Student: What surface does this binder cover?

Tutor: It covers a patch of strands and neighbouring loops on a DUF1573 domain-containing protein from Flavobacteriales, where small nonpolar side chains lie among amides and aromatic rings. All structures and outcomes here are computed predictions, not measurements.

Student: The target sequence is: MKKFLTFVFLAFFGVMAYAQDAQITFKAEEIDYGTIKQGADGVRIFEFTNTGKAPLVIANAYSSCGCTVPTWTNQPIAPGAKGKIEVRYDTNRVGPISKTITVQSNAKDAPTKTLRIRGTIVQ

The starting minibinder, 64 residues long, is: SAEMERRFENILRYPGYFSVEALANIRRSLREQYRGEPGYDRYRRRFDRAYRRRLREDRRRRRQ

Predicted structure:
């Protein structure tokens, strides 16, 4: 009789474990390029950590302008592990940088996150 | 476009990791970005099948 109750008990523990949430925490949500020359390196990295207890997946990252191109890791990021959103700005565009990047993920409390880049490109 | 395909594929590869609310938000964003592009309707249909499956699973769980 006790052995049958033990089997049921173990099954309950397995079911409870899958209810955990992913969370996304960025080291910085804004990057300032500063004043840089036309043609300079336009790549910047938004580093984040999965501060949740379930795998984190980045579904999409986009900006309003083709001048700003985000890329990211498309594999799940384990709890406690780090990931990055790489952003390439077209530095042939002289003038101010003021753009946002929208990041969509399975993070429970922040399924949509806004990142910002600023700066100035000079000749 | 390769960009559209990659965004849809990220979700279709891992649909079980997303809440129903997250999928609804992503569904709207992808429509706004890509509706009318060649191939969009095919990817949208695949997305919607995964989304409806998640809705059925969510309703079943709520009944327990």
């Amino acid at each position: 009789m006790k052995k049958f109750l033990t089997f049921v008990f173990l099954a309950f523990f397995g079911v409870m474990a899958y209810a955990q949430d992913a969370q996304i925490t960025f080291k910085a949500e804004e990057i300032d390029y500063g004043t840089i020359k036309q043609g300079a390196d336009g790549v910047r990295i938004f580093e984040f950590t999965n501060t949740g207890k379930a795998p984190l997946v980045i579904a999409n990252a986009y900006s309003s302008c083709g001048c700003t191109v985000p890329t990211w890791t498309n594999q799940p990021i384990a709890p406690g592990a780090k990931g990055k959103i790489e952003v390439r700005y077209d530095t042939n565009r002289v003038g101010p940088i003021s753009k946002t990047i929208t990041v969509q993920s399975n993070a429970k409390d922040a399924p949509t996150k806004t990142l910002r880049i600023r700066g100035t490109i000079v000749q | 476009s390769a960009e559209m395909e990659r965004r849809f594929e990220n979700i279709l590869r891992y649909p079980g990791y997303f809440s129903v609310e997250a999928l609804a938000n992503i569904r709207r964003s992808l429509r706004e970005q890509y509706r009318g592009e060649p191939g969009y309707d095919r990817y949208r249909r695949r997305f919607d099948r995964a989304y409806r499956r998640r809705l059925r699973e969510d309703r079943r769980r709520r009944r327990q």

Does N25P make the association less stable?

Tutor: No, it is predicted to become more stable. In the binder's second helix, Asn25 only grazes target Gln104, whereas Pro25 hydrogen bonds to it through the backbone. Proline restricts the backbone, which may favor that geometry. In the first helix, binder Phe8, Glu9 and Asn10 also gain contacts with target Asn60, Asn74 and Val57, respectively. This variant becomes the parent, the design on which further changes are made.

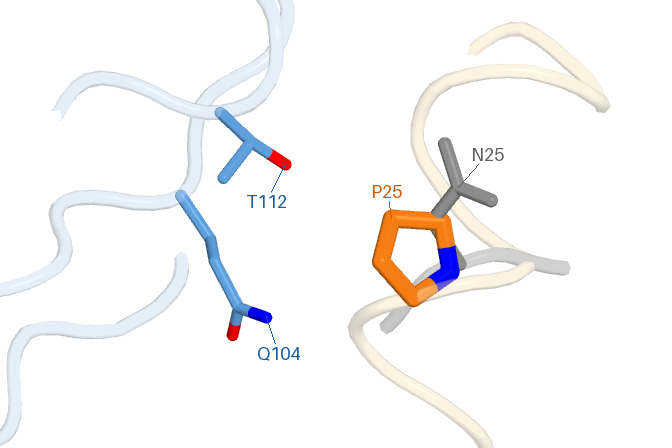
N25P is shown near target Gln104 and Thr112, with the old side chain gray, the new one orange and target residues blue. These views use one predicted model apiece and draw its polar contacts as dashes; the description keeps to bonds found in a majority of the models.

Student: Does the variant with F18W and Q33D retain less affinity than the parent?

Tutor: Yes, its predicted affinity is lower, so the parent stays. Binder Trp18, in a loop, covers target Val57, Ala59, Ser105 and Asn106, just as Phe18 does. Binder Gln33 brushes target Asn60 and Tyr62, while the shorter Asp33 brushes only Asn60. The new contacts of binder Phe8 and Glu9 disappear too. Either the larger ring or the added charge could be responsible.

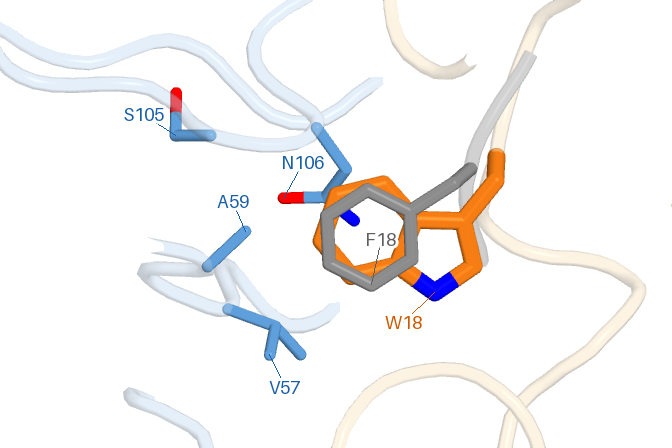
F18W is shown with target Val57, Ala59, Ser105 and Asn106.

Student: How does the variant with E9Q, N10F and A22L compare with the parent?

Tutor: It falls far short in predicted affinity and is dropped. Binder Gln9 loses Glu9's hydrogen bond to target Asn74. Binder Phe10 rests against target Val57 and Asn74, but its ring cannot reproduce Asn10's hydrogen bonds to Asn74 and the Ile58 backbone. In the second helix, Leu22 presses on target Asn106 and Pro111, which Ala22 only skims. Lost polar contacts or crowding may contribute.

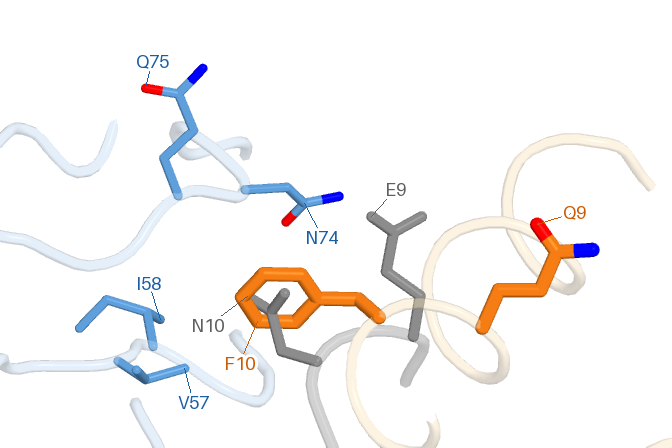
N10F and E9Q are shown with target Val57, Ile58, Asn74 and Gln75.

Student: How would you describe the impact of E9R, F18R and P25A on binding?

Tutor: Strongly negative, by prediction, so none is kept. Neither new arginine holds on to the target, binder Ala25 lacks the backbone hydrogen bond to target Gln104, and the binder shifts. Replacing the well-packed Phe18 ring with a charge is a plausible cause, though this variant does not isolate it.

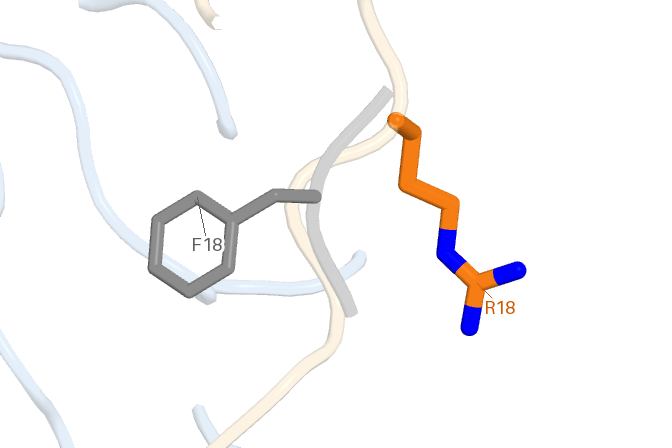
F18R is shown with the old binder laid onto the new pose.

Student: Suppose R7V and I26R are introduced. What happens to binding?

Tutor: It is predicted to weaken greatly, and the parent stays. In the parent, binder Arg7 lies against target Asn60 and Trp72 and hydrogen bonds to Asn60 and the Ala61 backbone, while binder Ile26 sits on target Ala59 and Gln104. The variant cannot be placed reliably, so its contacts are unknown. Valine lacks arginine's reach, and Arg26 would bring charge to a closely packed spot.

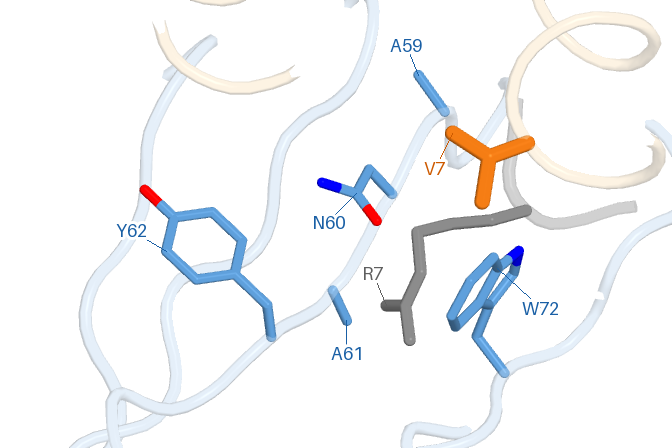
R7V is laid onto the earlier design's pose beside target Ala59, Asn60, Ala61, Tyr62 and Trp72.

Student: Does R63A make the association less stable?

Tutor: No, predicted stability is about the same, and the change is not kept. Position 63 lies at the end of the binder's third helix, where neither arginine nor alanine makes lasting contact with the target.

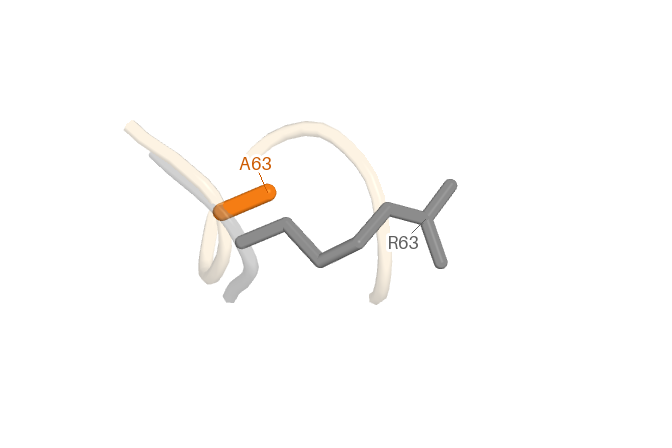
R63A is shown with no target residue close enough to draw.

Student: Does the variant with Y17N and S29M retain less affinity?

Tutor: Yes, far less is predicted, so it is set aside. Binder Tyr17, in the first helix, lies across target Pro55, Val57 and Asn106, with a backbone hydrogen bond to Asn106. Binder Ser29 hydrogen bonds to target Gln104. No dependable arrangement emerges for the variant, perhaps because asparagine lacks the broad ring, methionine lacks the hydroxyl, or both.

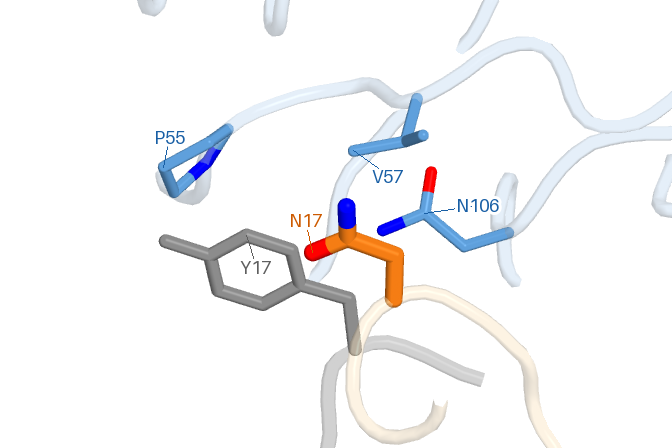
Y17N is laid onto the earlier design's pose beside target Pro55, Val57 and Asn106.

Student: How does the variant with N10Q and I26F compare?

Tutor: Its computed affinity falls far below the parent's, and it is dropped. Binder Asn10 hydrogen bonds to target Ile58 and Asn74, and binder Ile26 fits against target Ala59 and Gln104. Both replacements keep the general chemistry but add size, which may spoil the fit. The variant's placement is too uncertain to confirm that.

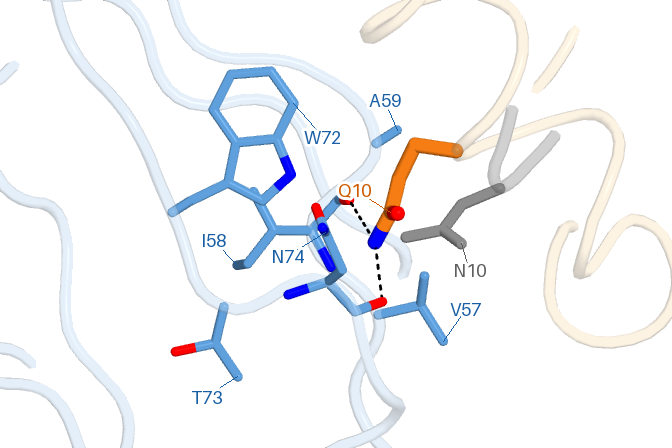
N10Q is shown with target Val57, Ile58, Ala59, Trp72 and Asn74.

Student: What is the impact of G39D and R44M?

Tutor: Most likely positive for predicted binding, and this becomes the parent. Binder position 39 is in a loop and 44 in the third helix, and neither engages the target before or after. Elsewhere, binder Asn10 gains a hydrogen bond to the backbone of target Ala59, and binder Ser29 gains contacts with target Asn60 and Tyr62, while binder Arg7, Phe8 and Glu9 lose contacts. An indirect effect on the helices is possible, but the contacts do not settle why it improves.

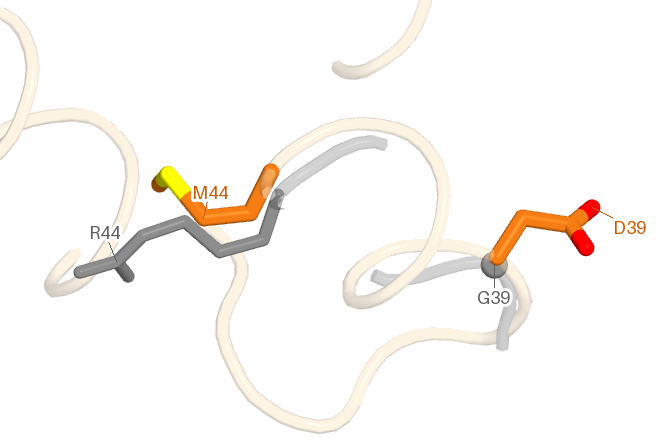
G39D and R44M are shown with no target residue close enough to draw.

Student: Suppose R63A is introduced into this parent. What happens?

Tutor: Probably little change in predicted binding, so Arg63 stays. Neither side chain engages the target. Binder Asn10 picks up a hydrogen bond to the backbone of target Ile58, without evident benefit.

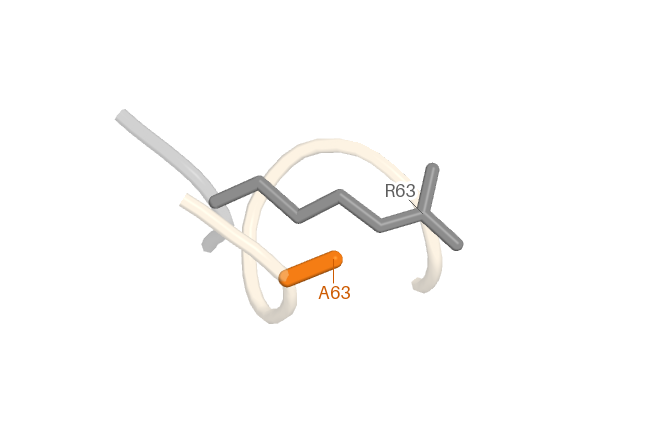
R63A is shown in close-up, without target residues.

Student: Do N10F and R28E make the association less stable?

Tutor: No, modelled stability is about the same, and the parent stays. Binder Asn10 packs against target Ala59 and bonds to its backbone; Phe10 instead lies on target Val57, Asn74 and Gln75. Binder Tyr14 loses its contact with Val57, so gains and losses may cancel. Position 28, in the second helix, has no lasting target contact with either charge.

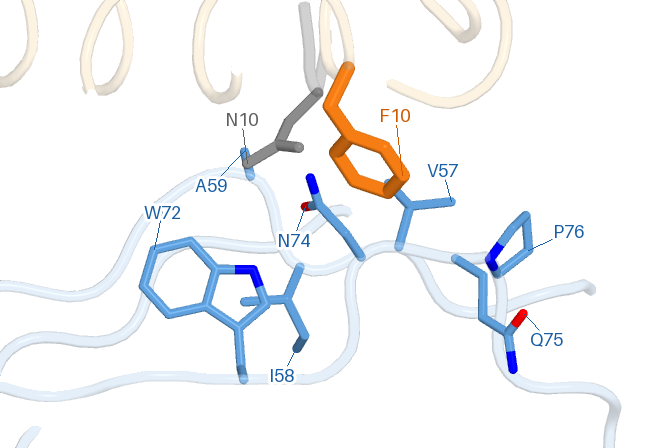
N10F is shown with target Val57, Ala59, Asn74, Gln75 and Pro76.

Student: Does the Q33F variant retain less affinity?

Tutor: Yes, it is predicted to retain less and is not kept. In this parent, Gln33 in the second helix hydrogen bonds to target Asn60 and leans on target Tyr62. Phenylalanine keeps the Tyr62 contact but cannot make the bond, suggesting that the amide is worth more here than a ring.

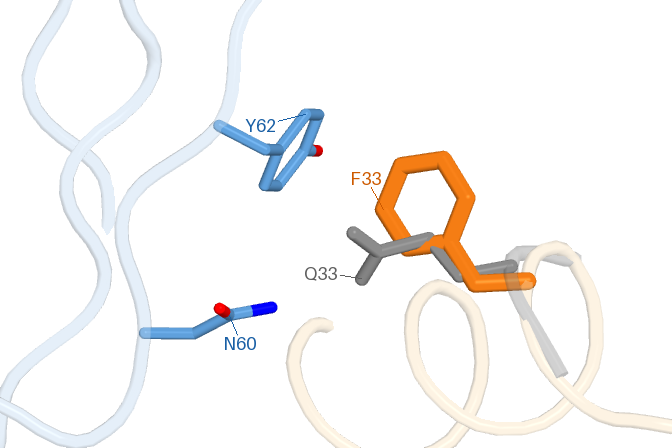
Q33F is shown with target Asn60 and Tyr62.

Student: How does A22F compare with the parent?

Tutor: It falls far short in predicted affinity, so Ala22 stays. The binder's alanine just reaches target Ser105 and Pro111, and with phenylalanine the complex has no reliable arrangement. The likely reason is lack of room: a light contact need not mean there is a cavity to fill.

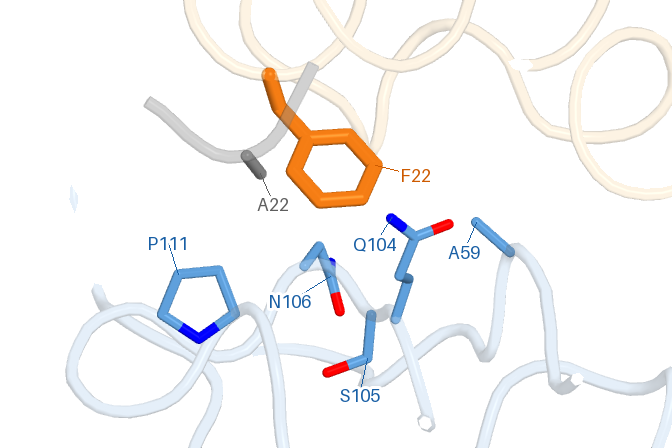
A22F is shown with target Ala59, Gln104, Ser105, Asn106 and Pro111.

Student: How would you describe the impact of Y17F, A22T and I26L?

Tutor: Strongly negative for predicted binding, and none is kept. Binder Phe17 still covers target Pro55 and Val57 and touches Asn106, but loses the Pro76 contact and the backbone hydrogen bond to Asn106. Binder Thr22 gains a bond to the backbone of target Ser105, and binder Leu26 adds target Asn60 to isoleucine's contacts. Binder Asn10 trades its bond to target Ala59 for packing against Asn74. These modest differences do not readily explain so large a loss.

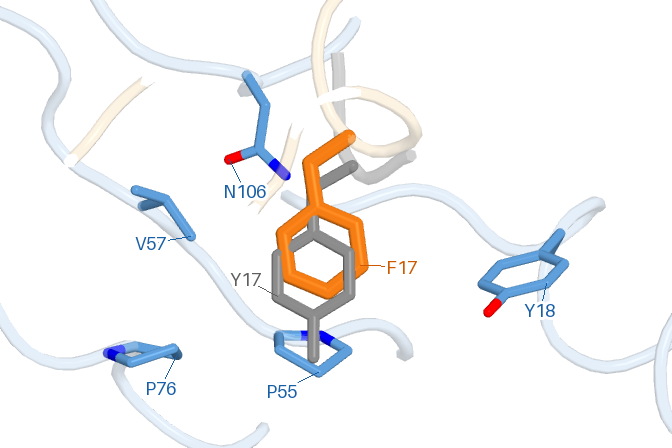
Y17F is shown with target Tyr18, Pro55, Val57, Pro76 and Asn106.

Student: Suppose N10F, P15A and D41E are introduced. What happens?

Tutor: Binding is expected to improve, and this becomes the parent. Binder Phe10 gives up asparagine's hold on target Ala59 and spreads over Val57, Asn74, Gln75 and Pro76. Binder Arg7 moves its hydrogen bond from target Asn60 to Asn74. Binder positions 15 and 41 stay off the target, though replacing proline may make the first helix more regular. N10F also appears in a much poorer variant and an unchanged one, so any benefit seems to depend on the accompanying changes.

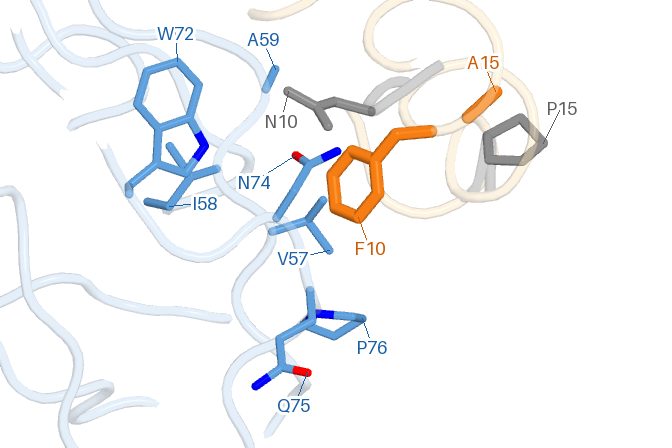
N10F and P15A are shown with target Val57, Ala59, Asn74, Gln75 and Pro76.

Student: Does F18R alone make the association less stable?

Tutor: Yes, far less stable in the prediction, so Phe18 stays. The ring's packing against target Val57, Ala59, Ser105 and Asn106 is lost, and the binder sits differently, with Arg18 touching target Gly66 and bonding to its backbone. Both variants carrying Arg18 move, suggesting that this largely nonpolar spot accommodates charge poorly.

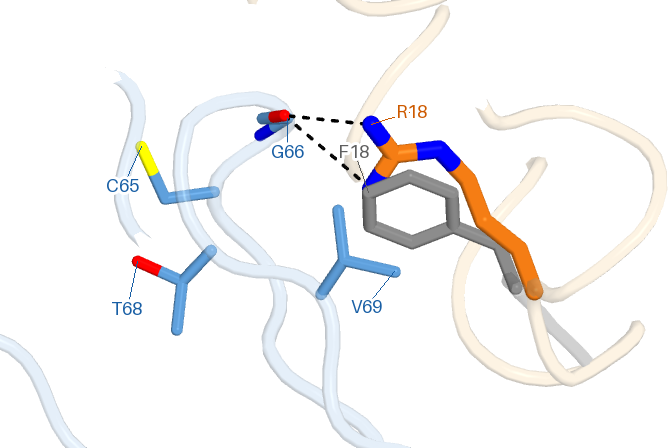
F18R is shown with the old binder laid onto the new pose, near target Cys65, Gly66, Thr68 and Val69.

Student: Does the R7G variant retain less affinity?

Tutor: Yes, much less by prediction, and it is dropped. Binder Arg7 lies against target Trp72 and hydrogen bonds to Asn74, while glycine does neither. Binder Tyr17 also loses its packing against target Asn106. Arginine's long chain and flat, charged tip suit an aromatic ring beside an amide, and glycine may loosen the helix as well.

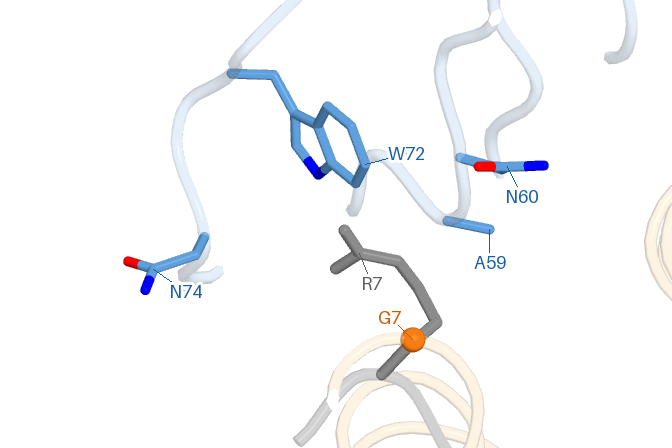
R7G is shown with target Ala59, Asn60, Trp72 and Asn74.

Student: How does the variant with F10I, I11V and F18M compare?

Tutor: It falls far short in predicted affinity, and the parent stays. Binder Ile10 keeps target Asn74 but exchanges Val57, Gln75 and Pro76 for Ala59 and Trp72. Binder Val11 scarcely reaches target Ala59, on which Ile11 rests, and binder Met18 loses target Ser105. Hydrogen bonds from binder Arg7 and Ser29 change too. All three replacements are nonpolar, so shape and reach probably matter, though no single change can be blamed.

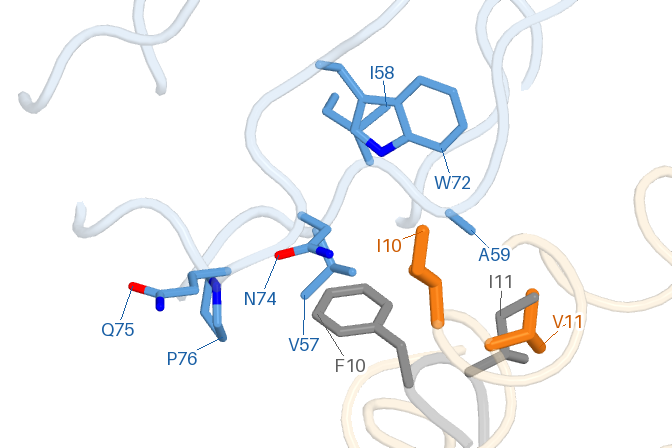
F10I and I11V are shown with target Val57, Ala59, Trp72, Asn74, Gln75 and Pro76.

Student: Which design is best overall?

Tutor: The one carrying N10F, P15A, N25P, G39D, D41E and R44M. It is predicted to bind far better than the start, with a confidently modelled interface. Its sequence is: SAEMERRFEFILRYAGYFSVEALAPIRRSLREQYRGEPDYERYMRRFDRAYRRRLREDRRRRRQ

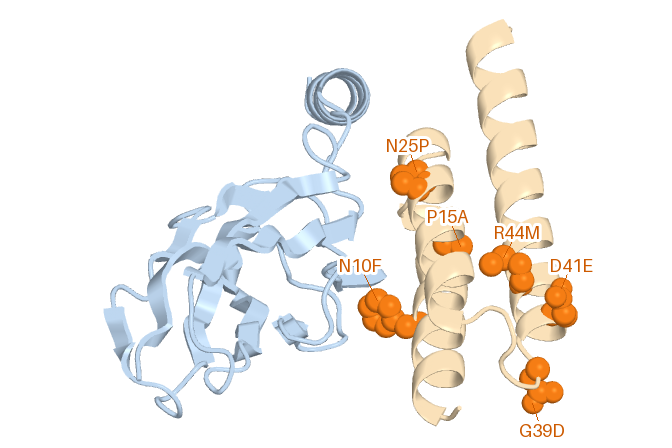
The final complex is shown with the target pale blue, the binder pale orange and side chains that differ from the start as orange spheres.

Student: What does this target want from a binder?

Tutor: The predictions favor aromatic rings around target Val57, supplied by binder Phe10, Tyr14, Tyr17 and Phe18, with Phe10 favored only in the company of Ala15 and Glu41. Binder Ile11 and Ile26 provide nonpolar cover for target Ala59, and binder Arg7 reaches target Trp72 and Asn74. Along the second helix, they favor a small Ala22, Pro25 with its backbone bond to target Gln104, and polar Ser29 and Gln33 bonding to target Asn60.

Single changes argue against arginine at binder position 18, glycine at 7, and phenylalanine at 22 or 33. Combined changes suggest caution at 11, 17, 26 and 29, even with similar side chains. Positions away from the interface also deserve attention, since changes there can improve predicted binding without touching the target.